# Reshaping an antibody Fv against Gyc89Da

Our target was soluble guanylate cyclase 89Da (Gyc89Da) from Drosophila melanogaster.

Target sequence: MYGMLYESVQHYVQEEYGVDIWRKVCHIIDCKHNSFKTHQIYPDKLMPDIAEALSACTGESFDFCMNFFGRCFVRFFSNFGYDKMIRSTGRYFCDFLQSIDNIHLIMRFTYPKMKSPSMQLTNMDDNGAVILYRSSRTGMSKYLIGQMTEVAREFYGLEIKAYVIESQNDISGGTAGPIKLTDGPLTVIVKYRLDFD

Starting Fv, numbered sequentially along each chain: VH: EVQLVESGGGLVQPGGSLRLSCAASGFTFSKYWMHWLRQVPGKGPVWVSRIYSEGTSTTYADSVRGRFTISRDNANNTLFLQMNSLRADDTALYFCARVYKGSWYFDYWGQGTPVTVSS VL: EIVLTQSPVTLSVSPGERVTLSCRASQSVDSYLAWYQQKLGQGPRLLIYGASTRATDIPARFSGSGSETEFTLTISSLQSEDFAVYYCQQYDYWPYTFGQGTKLEIK

Predicted complex (target, then binder):
């Protein structure tokens, strides 16, 4: 994952839990980085490792920590101008949902090694939407739920409930194991239901 | 200045319920994480529960998980602890406490409200 | 869970004396240790955090030191209002725990 994702985690962990908690997390995972470089690639395993360490330090569940990190990334968007990009997708949250794959394509001009999921809006109505998610990464469902929930709240003033309704080839149970990046035919497929308030 | 005042304690039979309240004043309540702790006479305090400033997350000690519910009303500067299925070993003086934002030590405590669970 | 053991359990002293209270952790808590004072009928009062940093409005006669597993609270010249029970608390790893207390009594 690009350092931008880990910068967001560091920033909001320090803001919500304090600098001392972040220092303890770094000690637990043997992280020697004083800061992350926005355009540098870091191991994907670092995200669940930070979540597990934060869970141990604070008593928050692993699932909560991963959800929180997804929200951190969304809150961090203004530092990179992505808040303007999201607002330009349209008036309604479903306009954003339809535009996610195009947003990822645009981001690849700045982040050419980005491995983005495919996210397809397959159904929508007045009460919600269904997203079909495809990725090479496992264990990211709570992170994505955090991202979607925070985008809806911050950009559209909409409270949503997001949850998994189907999954294939993903890690279940909320504990992320080692994330293996593969170019093989094995694809993580998840169907999310988003209920609008 | 900063004041935390607990109320709602009392005598209750095993299996009963109580709702504790903590009235906060002298600070911007909605910006602080709030905690409940309890203390048996002659022993140190024991942490019970925590709630985030906006009420988005709650955490509980294993001994109370599923029986106690922490909540807050930021409009009225009030913290709550709903205690269900009370046991004799829940007997204690209950404190609400404030955590300085970004810290894990308790900078202000209330005077405590006594809870006695006995038949 | 991390157990904090305070010693002595009770200490009888006279005003004006220098006192040292000990807190030992069952495993390292780095410097994530706080000290509290509790008087009868009152809630605890924060004295020290980060092992050695005085909280707001705490008199300079209170000082903390130590790291890892061994910590001390020192009162350099005991005042009459300092007779109370003192607790240490670790905040390194969940669940955050307190010591059993040291009672400071007038001799």
């Amino acid at each position: 994952m690009y350092g931008m994702l880990y910068e967001s985690v560091q920033h909001y962990v320090q803001e919500e839990y304090g600098v001392d908690i972040w220092r303890k997390v770094c000690h637990i995972i043997d992280c020697k980085h004083n800061s992350f470089k926005t355009h540098q690639i870091y191991p994907d395993k670092l995200m669940p490792d930070i979540a597990e360490a934060l869970s141990a330090c604070t008593g928050e569940s692993f699932d909560f920590c991963m959800n929180f990190f997804g929200r951190c990334f969304v809150r961090f968007f203004s530092n990179f101008g992505y808040d303007k990009m999201i607002r330009s997708t349209g008036r309604y949250f479903c306009d954003f949902l339809q535009s996610i794959d195009n947003i990822h394509l645009i981001m690849r001009f700045t982040y050419p090694k980005m491995k983005s999921p495919s996210m397809q809006l397959t159904n929508m109505d007045d009460n919600g939407a269904v997203i079909l998610y495809r990725s090479s990464r496992t264990g990211m469902s709570k992170y994505l739920i955090g991202q979607m929930t925070e985008v809806a709240r911050e950009f559209y003033g909409l409270e949503i409930k997001a949850y998994v309704i189907e999954s294939q080839n993903d890690i279940s149970g909320g504990t992320a194991g080692p994330i293996k990046l593969t170019d093989g035919p094995l694809t993580v497929i998840v169907k999310y239901r988003l209920d609008f308030d | 200045e900063v004041q935390l005042v607990e109320s709602g304690g009392g005598l209750v039979q095993p299996g009963g319920s109580l709702r504790l309240s903590c009235a906060a004043s002298g600070f911007t309540f909605s910006k602080y994480w709030m905690h409940w702790l309890r203390q048996v006479p002659g022993k140190g305090p024991v942490w019970v529960s925590r709630i985030y400033s906006e009420g988005t997350s709650t955490t509980y000690a294993d001994s109370v998980r599923g029986r106690f519910t922490i909540s807050r009303d930021n409009a009225n500067n009030t913290l709550f602890l709903q205690m269900n299925s009370l046991r004799a070993d829940d007997t204690a003086l209950y404190f609400c406490a404030r955590v300085y934002k970004g810290s894990w030590y308790f900078d202000y405590w209330g005077q405590g409200t006594p809870v006695t669970v006995s038949s | 869970e991390i157990v904090l053991t305070q010693s002595p359990v009770t200490l009888s002293v006279s005003p004006g004396e220098r006192v040292t209270l000990s807190c030992r952790a069952s495993q390292s808590v780095d410097s994530y240790l706080a000290w509290y004072q509790q008087k009868l009928g009152q809630g605890p009062r924060l004295l020290i955090y980060g092992a050695s940093t005085r909280a707001t409005d705490i008199p300079a006669r209170f000082s903390g030191s130590g790291s890892e597993t061994e910590f001390t609270l020192t009162i350099s010249s005991l005042q009459s209002e300092d007779f109370a029970v003192y607790y240490c608390q670790q905040y390194d790893y969940w669940p955050y725990t307190f010591g059993q207390g040291t009672k400071l009594e007038i001799k």

Every structure and binding effect here came from computation rather than experiment.

## 1. VH E54D, S57R and R98K with VL Y91W

We began with VH E54D and S57R in CDR-H2, VH R98K in CDR-H3 and VL Y91W in CDR-L3. The starting Fv had no reliable placement on the target, so the old contacts were unknown.

Predicted affinity was higher, and this mutant became the best design so far. Its placement remained uncertain, leaving the gain unexplained.

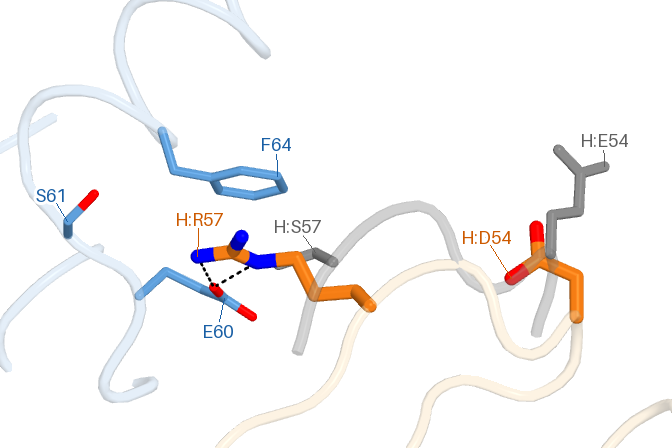
VH S57R and E54D with target E60, S61 and F64, showing old side chains in gray, new ones in orange and target residues in blue. In every panel, a dashed line is a polar contact in that particular model; the discussion ignores those that don't recur across predictions.

## 2. VH W104V with VL Y93V and W94L

Next, three CDR3 aromatics, their contacts unknown, became smaller aliphatic residues: VH W104V, VL Y93V and VL W94L.

The modelled interaction got weaker, so the rings stayed. There was still no trustworthy pose, though losing broad packing surfaces was a plausible cause.

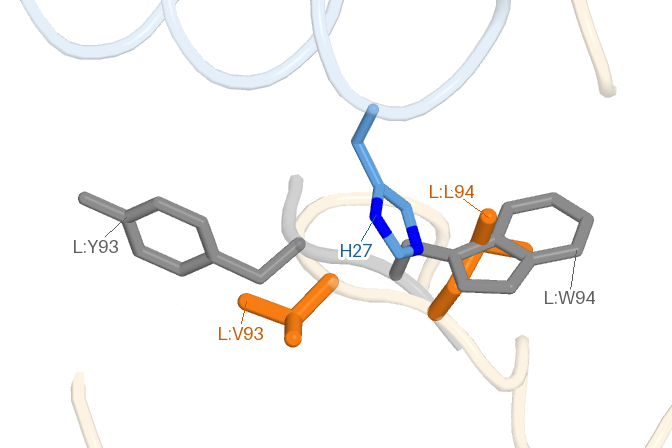
VL W94L and Y93V with target H27, the old binder overlaid on the new pose.

## 3. VH T59N with VL Q89L and W91Y

This mutant combined VH T59N in CDR-H2 with VL Q89L and the reversion VL W91Y in CDR-L3. Again, we could not say what the old residues touched.

It came out far ahead in the prediction and was carried forward. A well-defined pose appeared, with VH N59 hydrogen-bonding to target E60 and VL Y91 using its backbone to bond with target K24. VL L89 made no consistent contact, but may have supported the loops from within. No single replacement could take the credit.

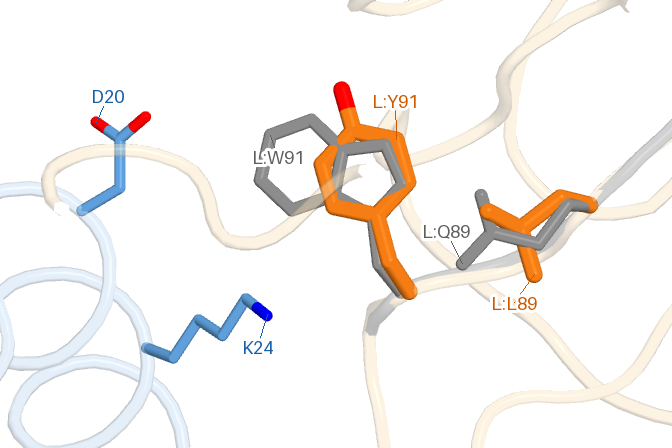
VL W91Y and Q89L with target D20 and K24.

## 4. VH K98R and V99A with VL L89Q

Then came VH K98R and V99A at the base of CDR-H3, together with VL L89Q. None of the outgoing residues steadily touched the target.

Predicted affinity was far lower, and the mutant was dropped. The pose became uncertain again, suggesting that something among these residues held the binding loops in shape.

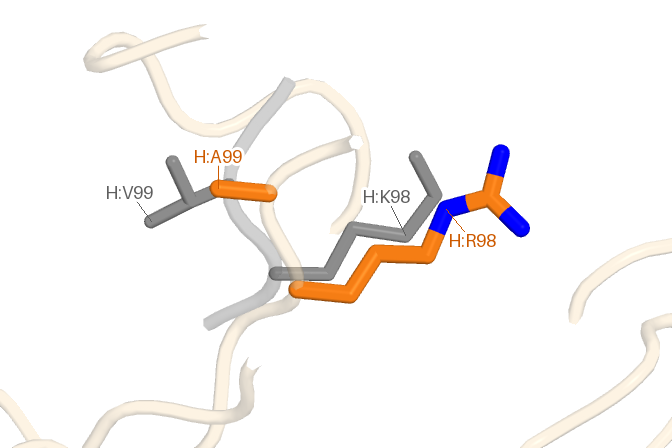
VH K98R and V99A, with no target residue near enough to draw.

## 5. VH K98R and V99G with VL L89Q

At the same three noncontacting positions, VH K98R and VL L89Q now accompanied VH V99G.

This mutant also fell far behind in the prediction and was set aside, with no dependable pose. Glycine may have loosened CDR-H3, but either shared replacement could have explained both losses.

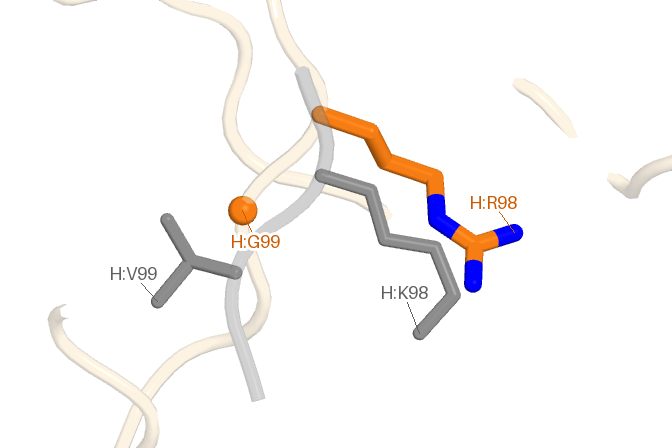
VH K98R and V99G, with no target residue in drawing range.

## 6. VH D54S, T56H, K98R and S103H

Here CDR-H2 received VH D54S and T56H, and CDR-H3 received VH K98R and S103H. Of the old residues, only VH S103 had a regular partner, hydrogen-bonding to target D20.

The modelled interaction got slightly stronger, and all four were kept. None of the new residues held a target contact, but VH K101 gained a salt bridge to target E16, perhaps offsetting the lost bond. Since VH R98 was tolerated here, suspicion for the previous two losses shifted toward VL L89Q or the shrinking of VH V99.

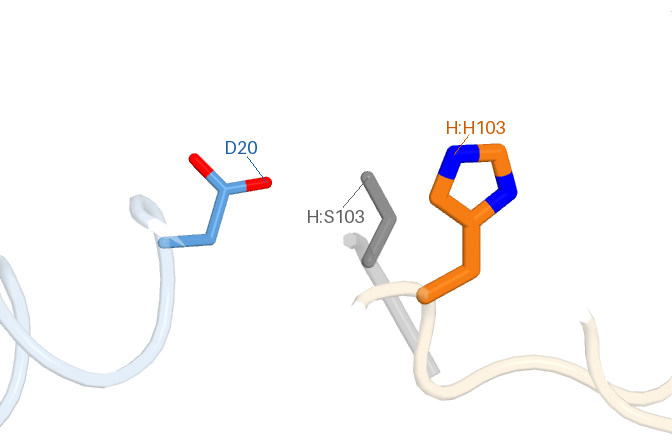
VH S103H with target D20.

## 7. VH K31S and H56K with VL D30Y

The next replacements were VH K31S in CDR-H1, VH H56K in CDR-H2 and VL D30Y in CDR-L1, all at positions without persistent target contacts.

Predicted affinity was about the same, so the best design so far stood. VL Y30 lay against target H27, but three contacts disappeared: the VH Y52 hydrogen bond to target Y17, the VL D92 salt bridge to target K24, and VL Y93 packing with target I28. Gain and losses may have cancelled.

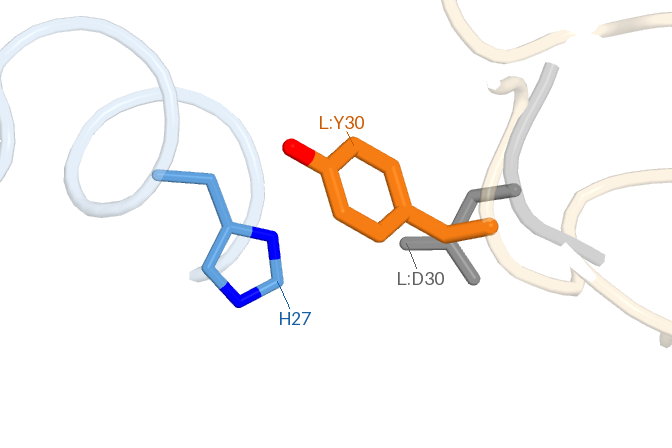
VL D30Y with target H27.

## 8. VH H56K with VL S28E

VH H56K returned, this time with VL S28E in CDR-L1. Neither old residue consistently reached the target.

This mutant was expected to be a stronger binder and became the best design so far. The contacts did not explain why. Neither new side chain found a steady partner, while the VH Y52 bond to target Y17 was lost, as were the salt bridges from VH K101 to target E16 and from VL D92 to target K24.

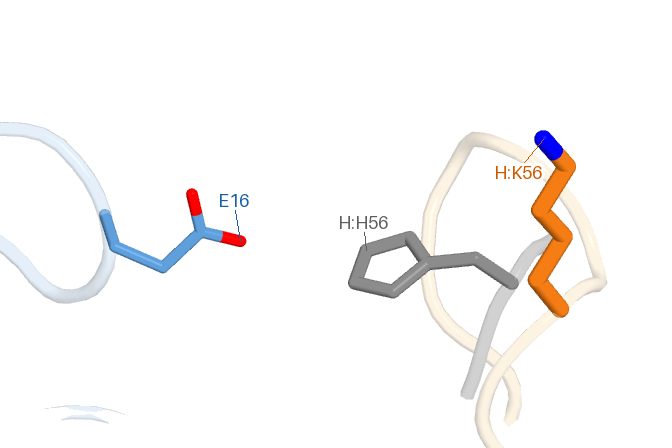
VH H56K with target E16.

## 9. VH W104N with VL W94N

Two tryptophans now became asparagines, through VH W104N and VL W94N. In CDR-H3, VH W104 had nestled against target Y17, I21 and T58 and hydrogen-bonded to the backbone of that tyrosine. In CDR-L3, VL W94 had covered target T58 and G59 and made a backbone-to-backbone bond with target A56.

The modelled interaction got far weaker, so both tryptophans stayed. The mutant could not be placed reliably, probably because small polar amides could not replace so much ring surface. That fitted mutant 2, although neither separated the two tryptophans' contributions.

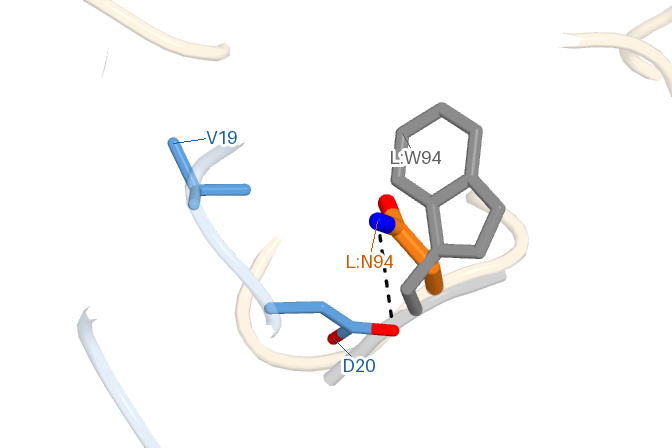
VL W94N with target V19 and D20, the old binder overlaid on the new pose.

## 10. VH Y100T and K101P

Within CDR-H3 came VH Y100T and K101P. VH Y100 had no regular target partner, while VH K101 rested against target E16.

The mutant came out about level in the prediction and was not kept. Neither new residue engaged the target, and VL Y32 lost its hydrogen bond to target R23. Those contacts apparently contributed little.

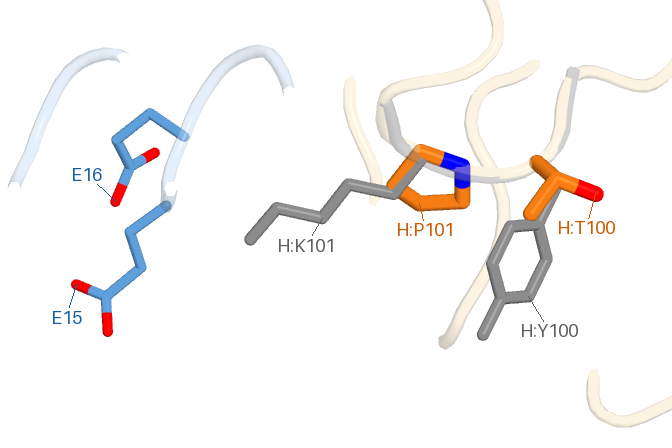
VH K101P and Y100T with target E15 and E16.

## 11. VH V99T with VL E28S and Y93F

This mutant carried VH V99T, VL E28S and VL Y93F. Only VL Y93 had been in steady contact, leaning on target I28 and A56.

Predicted affinity hardly moved, and nothing was carried forward. VL F93 kept only target I28, VH K101 gained a hydrogen bond to the target E15 backbone, and VL Y32 lost its bond to target R23. Threonine may have served at VH 99 because it shares valine's branched shape.

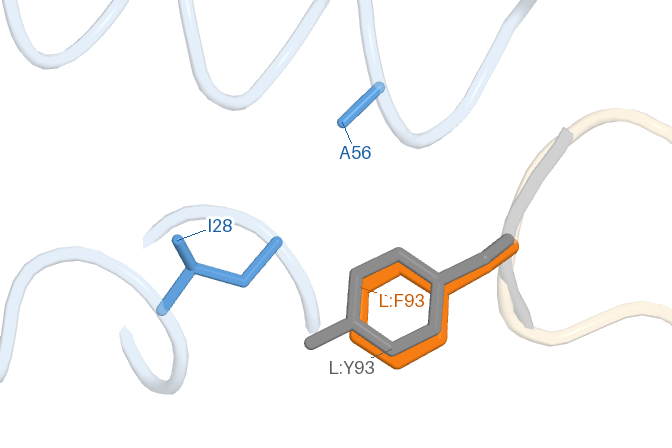
VL Y93F with target I28 and A56.

## 12. VH K31S with VL G50K and Y93F

VL Y93F appeared again, now with VH K31S and, in CDR-L2, VL G50K. The tyrosine had touched target I28 and A56, while the other two lacked lasting contacts.

The modelled interaction was about as strong, leaving the best design so far unchanged. VL F93 kept both partners, so the hydroxyl looked dispensable. VL K50 formed a salt bridge with target D20 but sat near the positive target R23, which may have cancelled the benefit. VH Y52 regained its bond to target Y17, while VH K101 let go of target E16 and VL Y32 lost its bond to target R23.

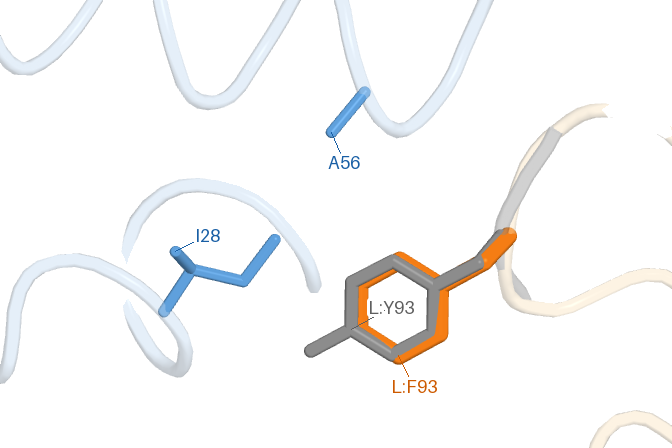
VL Y93F alongside target I28 and A56.

## 13. VL E28S and L89F

Next were VL E28S in CDR-L1 and VL L89F at the base of CDR-L3. Neither outgoing residue had a steady hold on the target.

Predicted affinity was higher, and both were kept. Neither newcomer made a consistent contact either. Because VL E28S had appeared in mutant 11 without a net gain, phenylalanine was the likelier contributor, perhaps by filling space beneath the loops, but it was never tested alone.

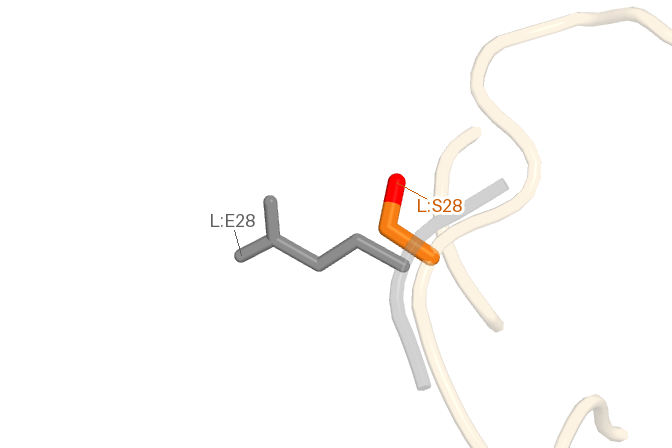
VL E28S, with no target residue close enough to show.

## 14. VH G102H

A single replacement, VH G102H, added a side chain in CDR-H3 where glycine had only grazed target Y17 and G18.

The mutant was expected to bind about equally well and was not retained. The histidine packed against both residues and hydrogen-bonded to the backbones of target E15 and E16. VH Y52 gained packing with target E60, while VH K101 lost its own with target E16. The cost of stripping water from polar groups may have absorbed the gain.

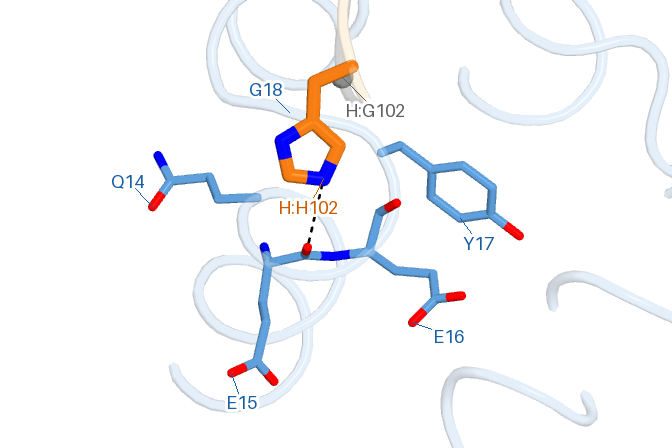
VH G102H with target Q14, E15, E16, Y17 and G18.

## 15. VL D92E

VL D92E lengthened an acidic CDR-L3 residue whose backbone had hydrogen-bonded to target K24.

Predicted affinity was essentially unchanged, so aspartate stayed. VL E92 packed against target K24 instead, and new hydrogen bonds joined VH K101 to the target E15 backbone and VL D30 to target H27. It looked like an even trade.

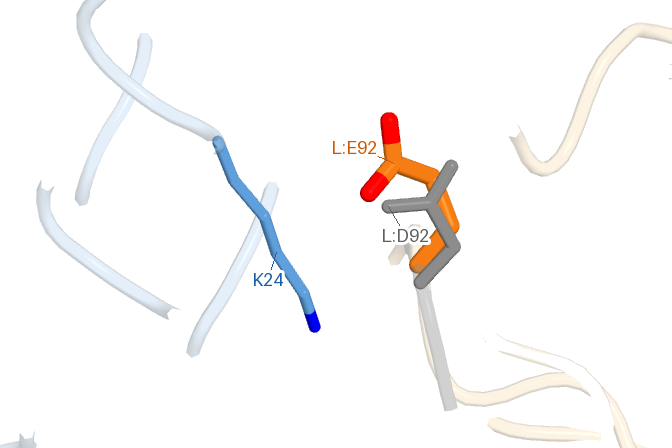
VL D92E with target K24.

## What the predictions favored

The best design overall was mutant 13, which came out far ahead of the start in the prediction. It carried VH E54S, T56K, S57R, T59N and S103H, plus VL Q89F.

Final sequence: VH: EVQLVESGGGLVQPGGSLRLSCAASGFTFSKYWMHWLRQVPGKGPVWVSRIYSSGKRTNYADSVRGRFTISRDNANNTLFLQMNSLRADDTALYFCARVYKGHWYFDYWGQGTPVTVSS VL: EIVLTQSPVTLSVSPGERVTLSCRASQSVDSYLAWYQQKLGQGPRLLIYGASTRATDIPARFSGSGSETEFTLTISSLQSEDFAVYYCFQYDYWPYTFGQGTKLEIK

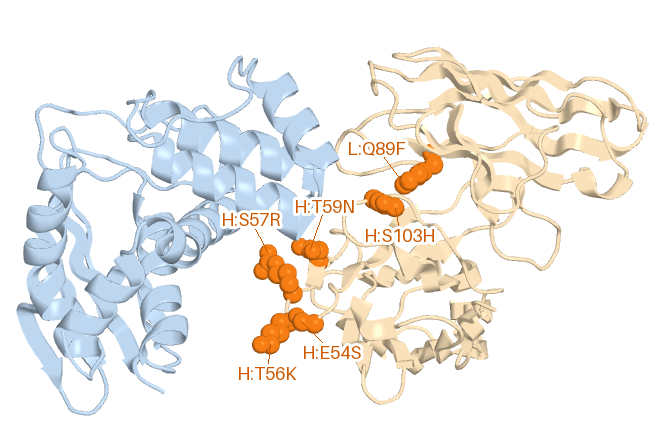
The whole final complex, with the target pale blue, the binder pale orange and side chains that differ from the start as orange spheres.

So what did this target want? First, the predictions favored large aromatics: VH W104 against target Y17, I21 and T58, and VL W94 against target T58 and G59. Around them, VH Y52 lay on target Y17, VL Y32 on target D20 and K24, and either tyrosine or phenylalanine at VL 93 on target I28.

Second, they favored positive charges and hydrogen-bond donors around target E60, with salt bridges from VH R50 and R57 and hydrogen bonds from VH Y52 and N59. VH R50 and VL Y96 also bonded to the target backbone at T58 and C57, respectively, while the backbones of VL Y91 and D92 held target K24.

Third, they appeared to favor indirect support from a bulky hydrophobic residue at VL 89.

The changes to avoid were replacing both tryptophans with smaller residues, and pairing glutamine at VL 89 with alanine or glycine at VH 99. Mutants that added contacts at VL 30, VL 50 or VH 102 brought no clear gain in predicted affinity.